# A minibinder against an Alistipes acyltransferase

The binder covers a surface of loops and short strands, mostly in the C-terminal half of an acyltransferase from Alistipes. Aromatic and aliphatic side chains lie there among polar and charged ones. The 73-residue minibinder meets them with helix 1, the loop after it, and helix 3. All structures and outcomes described here are computational predictions, untested by experiment.

Target sequence: MLYKYIRTFGNLLHCIWPYSLSQRFSRYYAWFYTAWIAHNVRKIGLHTEVEPGLYLVNGKKYIEIGDYCLIGRNSHITAHEMPQYNTPVKISIGDGCMFGPDMHITAVNSIRIGKNVRTGKSVLISDNSHGDPKDMALRNIAPNARPIYSKGAIVIGDNVWIGEKAAILAGVTIGEGAIIGANAVVTKNIPPYSIAAGIPARIIK

Starting binder sequence: SSPGEVSDEFLDQFARWYAAFSQPDATDEEADRFLAGLLRLAGSDNPELAELGREMLEFFFTEEDVEAFRRRQ

A model of the two together, with the target as the first chain:
Amino acid sequence: MLYKYIRTFGNLLHCIWPYSLSQRFSRYYAWFYTAWIAHNVRKIGLHTEVEPGLYLVNGKKYIEIGDYCLIGRNSHITAHEMPQYNTPVKISIGDGCMFGPDMHITAVNSIRIGKNVRTGKSVLISDNSHGDPKDMALRNIAPNARPIYSKGAIVIGDNVWIGEKAAILAGVTIGEGAIIGANAVVTKNIPPYSIAAGIPARIIK
Amino acid sequence: SSPGEVSDEFLDQFARWYAAFSQPDATDEEADRFLAGLLRLAGSDNPELAELGREMLEFFFTEEDVEAFRRRQ
Repeated sequence: MLYKYIRTFGNLLHCIWPYSLSQRFSRYYAWFYTAWIAHNVRKIGLHTEVEPGLYLVNGKKYIEIGDYCLIGRNSHITAHEMPQYNTPVKISIGDGCMFGPDMHITAVNSIRIGKNVRTGKSVLISDNSHGDPKDMALRNIAPNARPIYSKGAIVIGDNVWIGEKAAILAGVTIGEGAIIGANAVVTKNIPPYSIAAGIPARIIK
Repeated sequence: SSPGEVSDEFLDQFARWYAAFSQPDATDEEADRFLAGLLRLAGSDNPELAELGREMLEFFFTEEDVEAFRRRQ
């Protein structure tokens, strides 16, 4: 029985490698995990660490990750083929980025993330949604049955902070050095070196 | 100025202190300026700014870092 096997293995593992000791080696697990998944991205840079649980779609074809990045556990980085969007690198992550756990980055068109971008946990960056809201013929179709649509590419400049649970939506450019507050929903461009928060996000300064 | 209030000038400077700190070659002085800014932001009367300050503070600095900084003041 599978459950009995799993339980017995866990008990044996504890006897030779206690759970508390495994937490000290969590970084070594990230190094191994990164080497294991590296062939499933178009490019992954030197000294980049990906924590376990990464969910990739089309990484070999469309996803590039720079040097010295940290991608937090259980993240989703997904690129989707659509006939009208032929971008050769759909998700580009610059050097020195540090993403918190549970990131969700999804592209059909283009998401370009600059250098030294840092995020809290559970941040969404999505250049797409179901259906063009301006297409009146789609209003009678359930949202998940509508065709995928991208209002435009996302560009995130260097040295940006994106707070926990914030969402960056299609067509948004975030200028370098901008700071996005927790839970913000960014639907419009954010100037460089500004602070934005709220739903929808507004410039605080 | 009064405790808890932050000016537009402070917020502009804070964004620039963060940008400097986020560079790979950031100095200890740049880290201290950013940390000082975070502590003031976390004490802001504006709940959105205070939350921002607390979240970034927890992300970038340990309590030991903060305590050591305060001893240097």

Edits are always to the binder. Each mutant is built on and compared with the working design, the best one so far.

## Helix 1, its loop and helix 3

D8->W replaces a helix 1 aspartate that lies against target K205. The edit is predicted to destabilize the complex strongly. No reliable binding mode emerges, perhaps because the indole is too bulky for this spot.

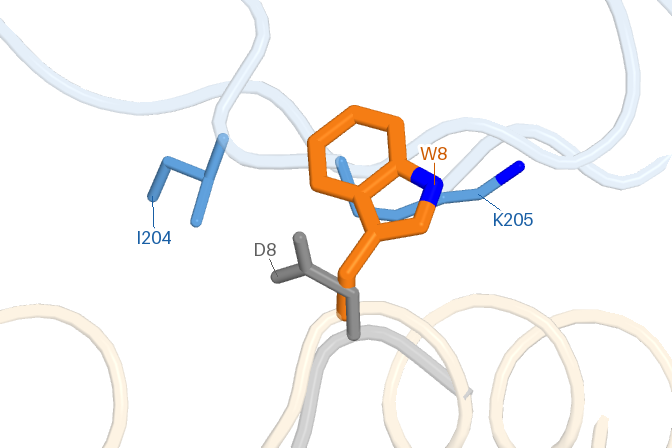
D8->W near target I204 and K205, with the old side chain gray, the new one orange and target residues blue. These views use one predicted model apiece and draw its polar contacts as dashes; the discussion ignores those that don't recur across predictions.

Q23->E alters a loop glutamine that hydrogen-bonds to target N159. Here too, a large destabilization is predicted. E23 retains a hydrogen bond to N159, so the contacts do not explain the loss. The new charge may be costly to shield from water.

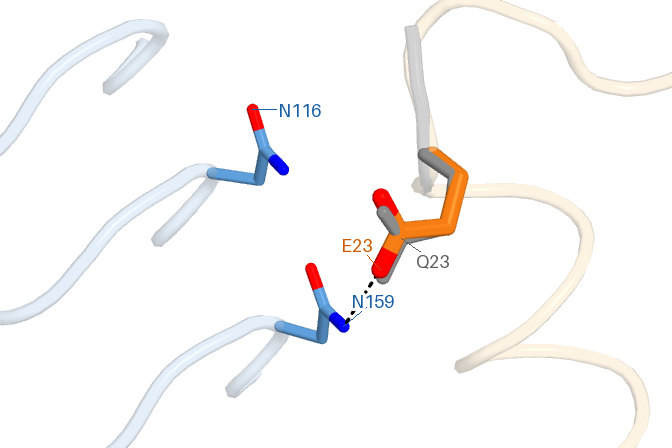
Q23->E with target N116 and N159.

In A15->Q/E55->F, the alanine touches target Y193. The glutamate, on helix 3, lies against target W161, G163 and E164 and hydrogen-bonds to the E164 backbone, despite the like charge. The pair is predicted to destabilize the complex severely, leaving its arrangement uncertain. Phenylalanine cannot make that hydrogen bond, although either edit could be responsible.

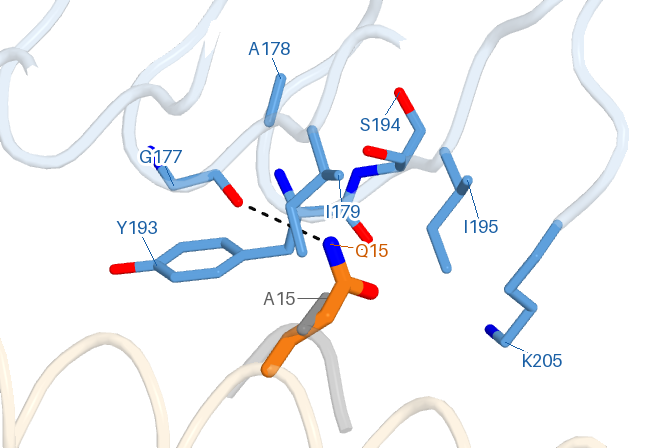
A15->Q with target I179, Y193 and I195.

D8->S/F59->A shortens the residue beside target K205 and removes a ring that rests on target R118 and W161. Predicted stability is essentially unchanged. S8 only grazes K205 and A59 keeps just W161. Binder E55 loses some packing with E164 but gains contact with target A182, including a hydrogen bond to its backbone, which may offset the losses.

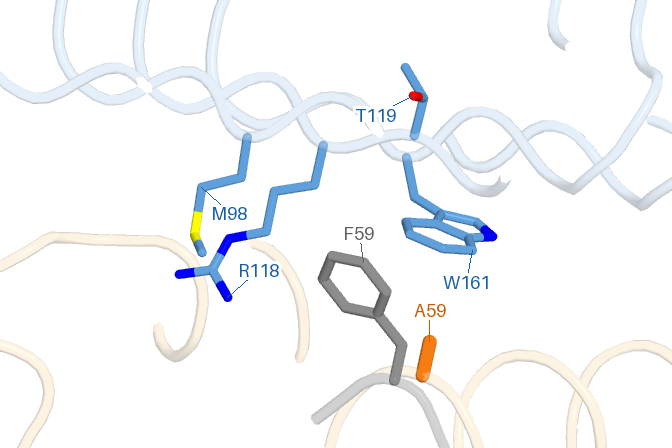
F59->A with target M98, R118 and W161.

Y18->R exchanges a helix 1 tyrosine nestled against target V160, W161 and I179. The mutant is predicted to destabilize the complex greatly and has no well-defined placement. A flexible, charged side chain is probably a poor substitute for a ring on this nonpolar patch.

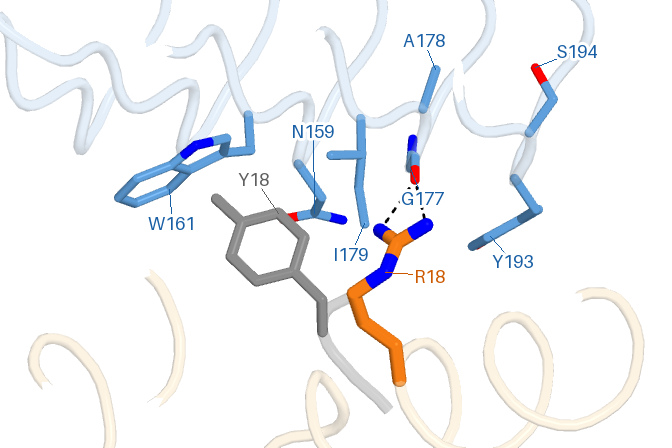
Y18->R with target N159, W161 and I179.

L52->V trims a helix 3 leucine in contact with target I179. The prediction is a destabilized complex. V52 scarcely reaches I179 and G181, and although binder L49 picks up target I195, valine seems too short to fill the space.

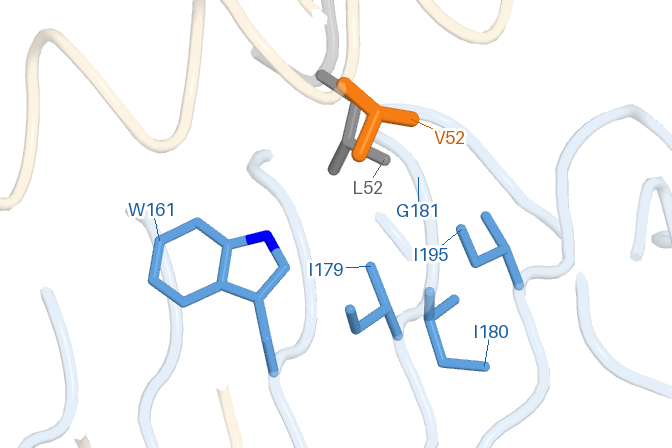
L52->V with target W161, I179 and G181.

L49->Y/F60->R changes the leucine against target I204 and the phenylalanine against target R118 and W161. Together they are predicted to destabilize the complex sharply, and no dependable pose is found. Tyrosine may crowd I204, or arginine may be repelled by R118; the two effects cannot be separated.

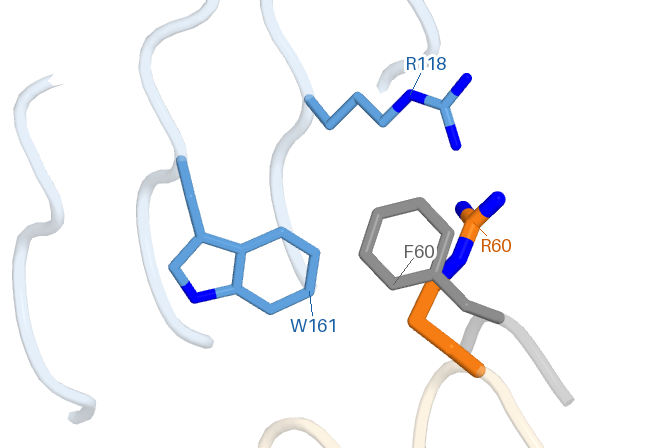
F60->R with target R118 and W161.

E55->Q neutralizes the glutamate that contacts target W161, G163 and E164. A large destabilization is predicted. Q55 keeps the bond to the E164 backbone and adds another to that residue, but loses W161 and G163, while binder Y18 loses target V160. The fit of glutamate apparently matters more than relief of the like-charge pairing.

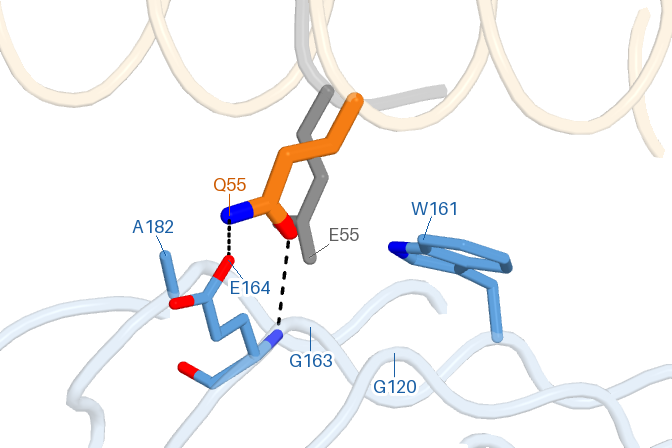
E55->Q with target W161, G163 and E164.

## The rim around target N159

Q23->N shortens the hydrogen-bond partner of target N159 by one methylene. This edit is predicted to stabilize the complex and enters the working design. The bond persists, as it does with glutamate, so its presence alone does not explain the gain. A short, neutral amide may hold it with less loss of flexibility.

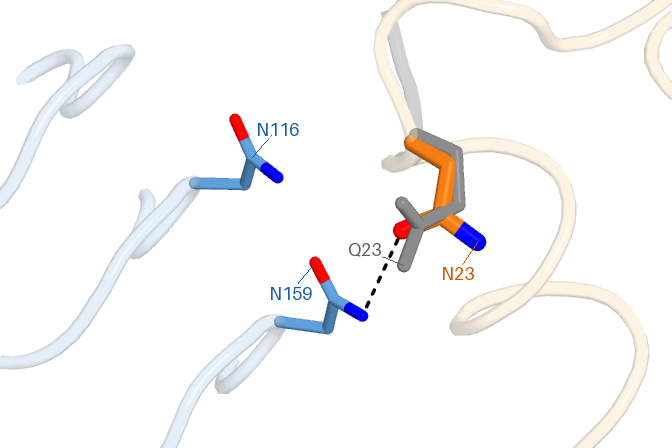
Q23->N with target N116 and N159.

A19->P places proline in helix 1, where alanine touches target Y193. It is predicted to destabilize the complex markedly. P19 touches both N159 and Y193, and binder E51 reaches target A182, but two hydrogen bonds disappear: the backbone bond between binder S22 and target R118, and the bond between N23 and N159. Proline probably distorts the end of the helix and displaces these residues.

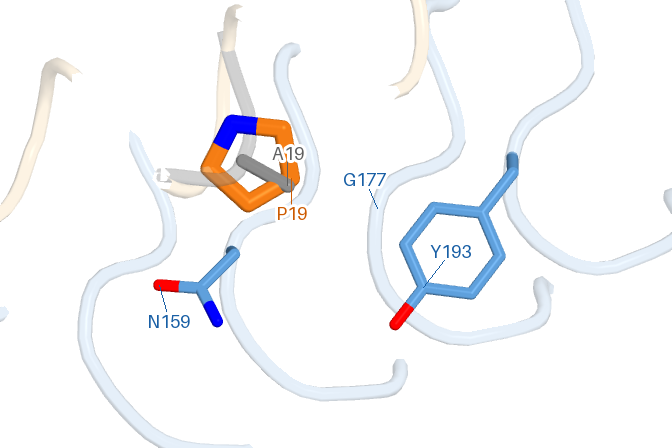
A19->P with target N159, G177 and Y193.

P24->L replaces a loop proline that just brushes target N116. The predicted effect on stability is negligible, and proline stays. L24 reaches target Y68 and G96, binder D12 forms a salt bridge with K205, and N23 bonds to N116. These gains seem to be cancelled as binder D8, E55 and F59 lose packing with target K205, E164 and M98, respectively.

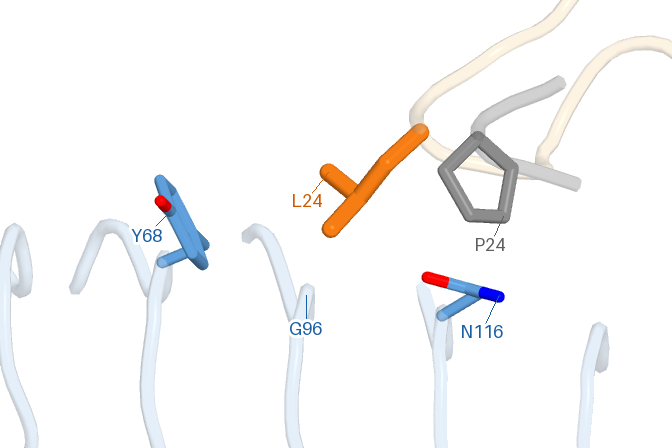
P24->L with target Y68, G96 and N116.

## The hydrophobic patch and its margins

L52->I swaps the leucine against target I179 for its isomer. The complex is predicted to be stabilized, and the edit is carried forward. I52 now rests against target G181 instead. Since the similarly branched but smaller valine is unfavorable, the gain probably needs both the volume and the shape of isoleucine.

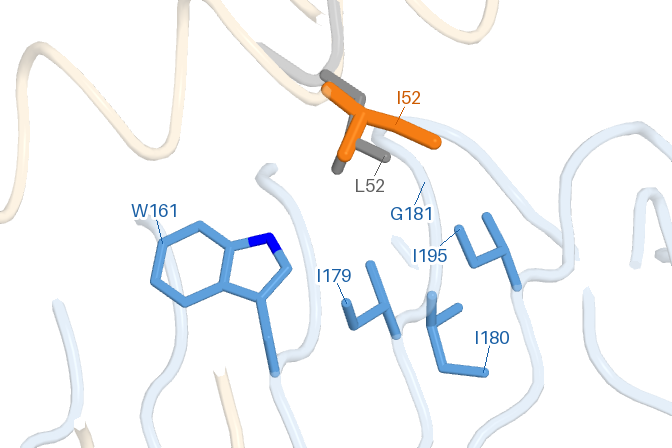
L52->I with target I179, G181 and I195.

D45->N removes the charge from a loop residue with no persistent target contact. Stability is predicted to remain about level, and the edit is not kept. N45 also stays clear of the target, which likely accounts for the indifference.

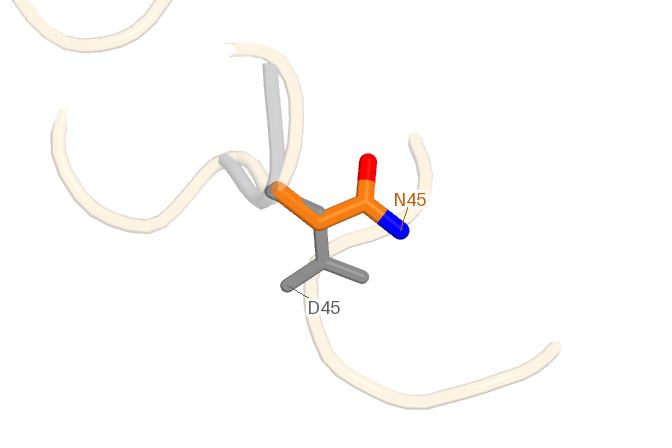
D45->N, with no target residue near enough to show.

A19->S adds a hydroxyl to the alanine beside target Y193. No appreciable change in stability is predicted, so alanine remains. S19 keeps Y193 and forms hydrogen bonds with target N159, one involving backbone, but binder S22 gives up its own bond to N159. The result looks like an exchange of partners.

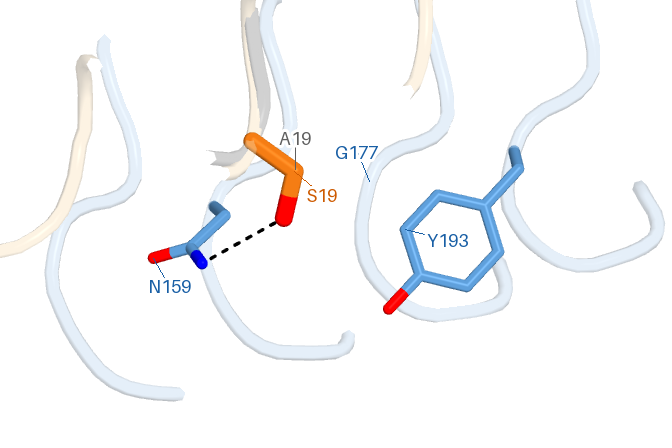
A19->S with target N159, G177 and Y193.

F14->I/L49->T reduces two nonpolar residues, which contact target I179 and I204, respectively. The mutant is predicted to destabilize the complex heavily, and its binding mode is unresolved. Smaller, beta-branched side chains could leave gaps or weaken the helices, but neither edit is examined alone.

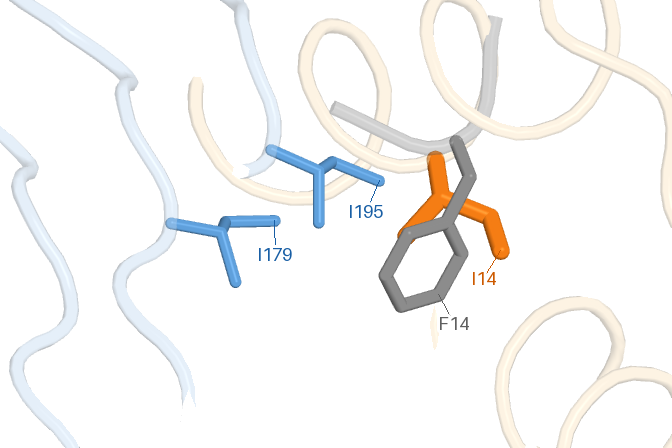
F14->I laid onto the working design's pose, with target I179 and I195.

R16->G/E55->D removes a side chain lying against target Y193 and shortens the glutamate at target W161, G163 and E164. Strong destabilization is predicted, with no trustworthy placement of the binder. Glycine may loosen helix 1, and aspartate may fall short of the E164 backbone. Every mutant that alters E55 fares poorly, although only E55->Q isolates the position.

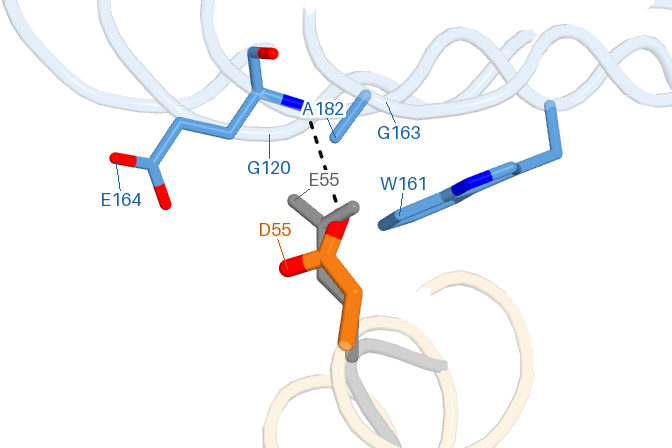
E55->D with target W161, G163 and E164.

E48->L replaces a helix 3 glutamate that touches target A197 and forms a salt bridge with target R202. The complex is predicted to be about as stable as before, and glutamate is retained. L48 contacts A197 and I204, so nonpolar packing seems to make up for the lost bridge.

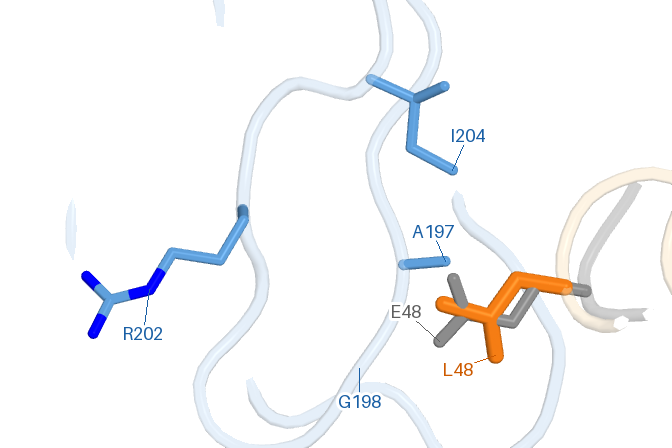
E48->L with target A197, R202 and I204.

A15->V/D25->G enlarges the alanine against target Y193 and removes a loop side chain with no lasting target contact. The pair is predicted to stabilize the complex and joins the working design. V15 spans target I179, Y193 and I195, while G25 remains out of contact. Binder A19 gains a backbone hydrogen bond with N159, E48 reaches I204, and L49 reaches I195. In exchange, binder L11, Y18 and S22 lose packing with I195, V160 and N159, respectively. Valine plausibly fills a nonpolar hollow, but glycine may also ease the loop, so the credit cannot be assigned.

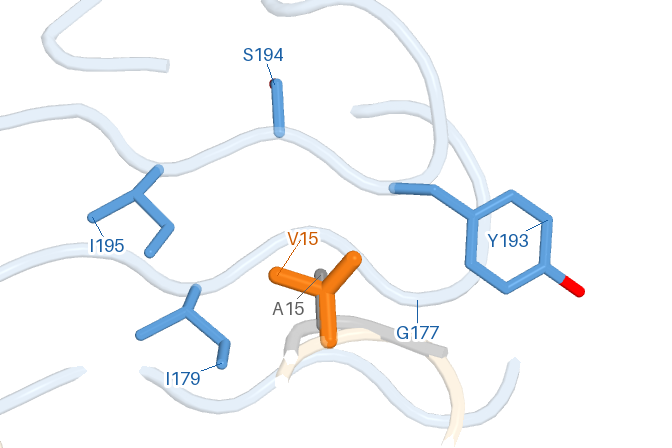
A15->V with target I179, Y193 and I195.

## The interface as a whole

The best design carries A15->V/Q23->N/D25->G/L52->I. Its complex is predicted to be far more stable than the starting one, with a well-defined interface.

Final binder sequence: SSPGEVSDEFLDQFVRWYAAFSNPGATDEEADRFLAGLLRLAGSDNPELAEIGREMLEFFFTEEDVEAFRRRQ

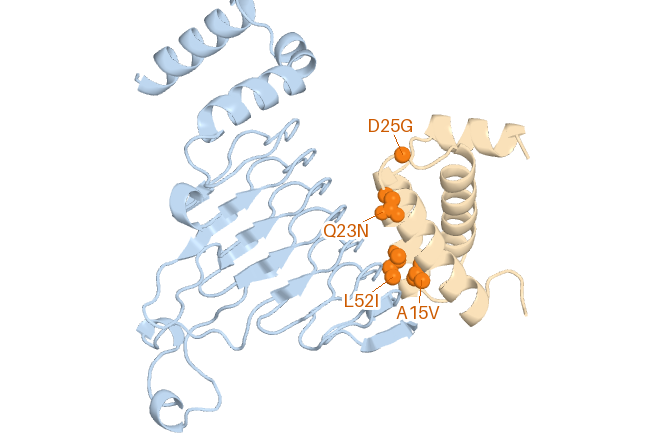
The final complex, with the target pale blue, the binder pale orange and side chains that differ from the start as orange spheres.

The predictions favor close-fitting nonpolar coverage of target W161, I179, Y193, I195 and I204. Binder F14, V15, Y18, L49, I52, M56, F59 and F60 supply it. Position 18 prefers its aromatic ring to arginine, and position 52 does best with isoleucine. Support for F14, V15, L49 and F60 comes only from paired edits.

Around this core, the predictions favor a short neutral amide at binder position 23 for target N159, and glutamate at 55 for the backbone of target E164. Binder positions 24, 45 and 48 tolerate the substitutions tried, as do serine at 19 and the combination of serine at 8 with alanine at 59. They disfavor tryptophan at 8, arginine at 18, proline at 19, glutamate at 23, valine at 52 and glutamine at 55. An added contact does not ensure a predicted gain, particularly when it displaces an existing one.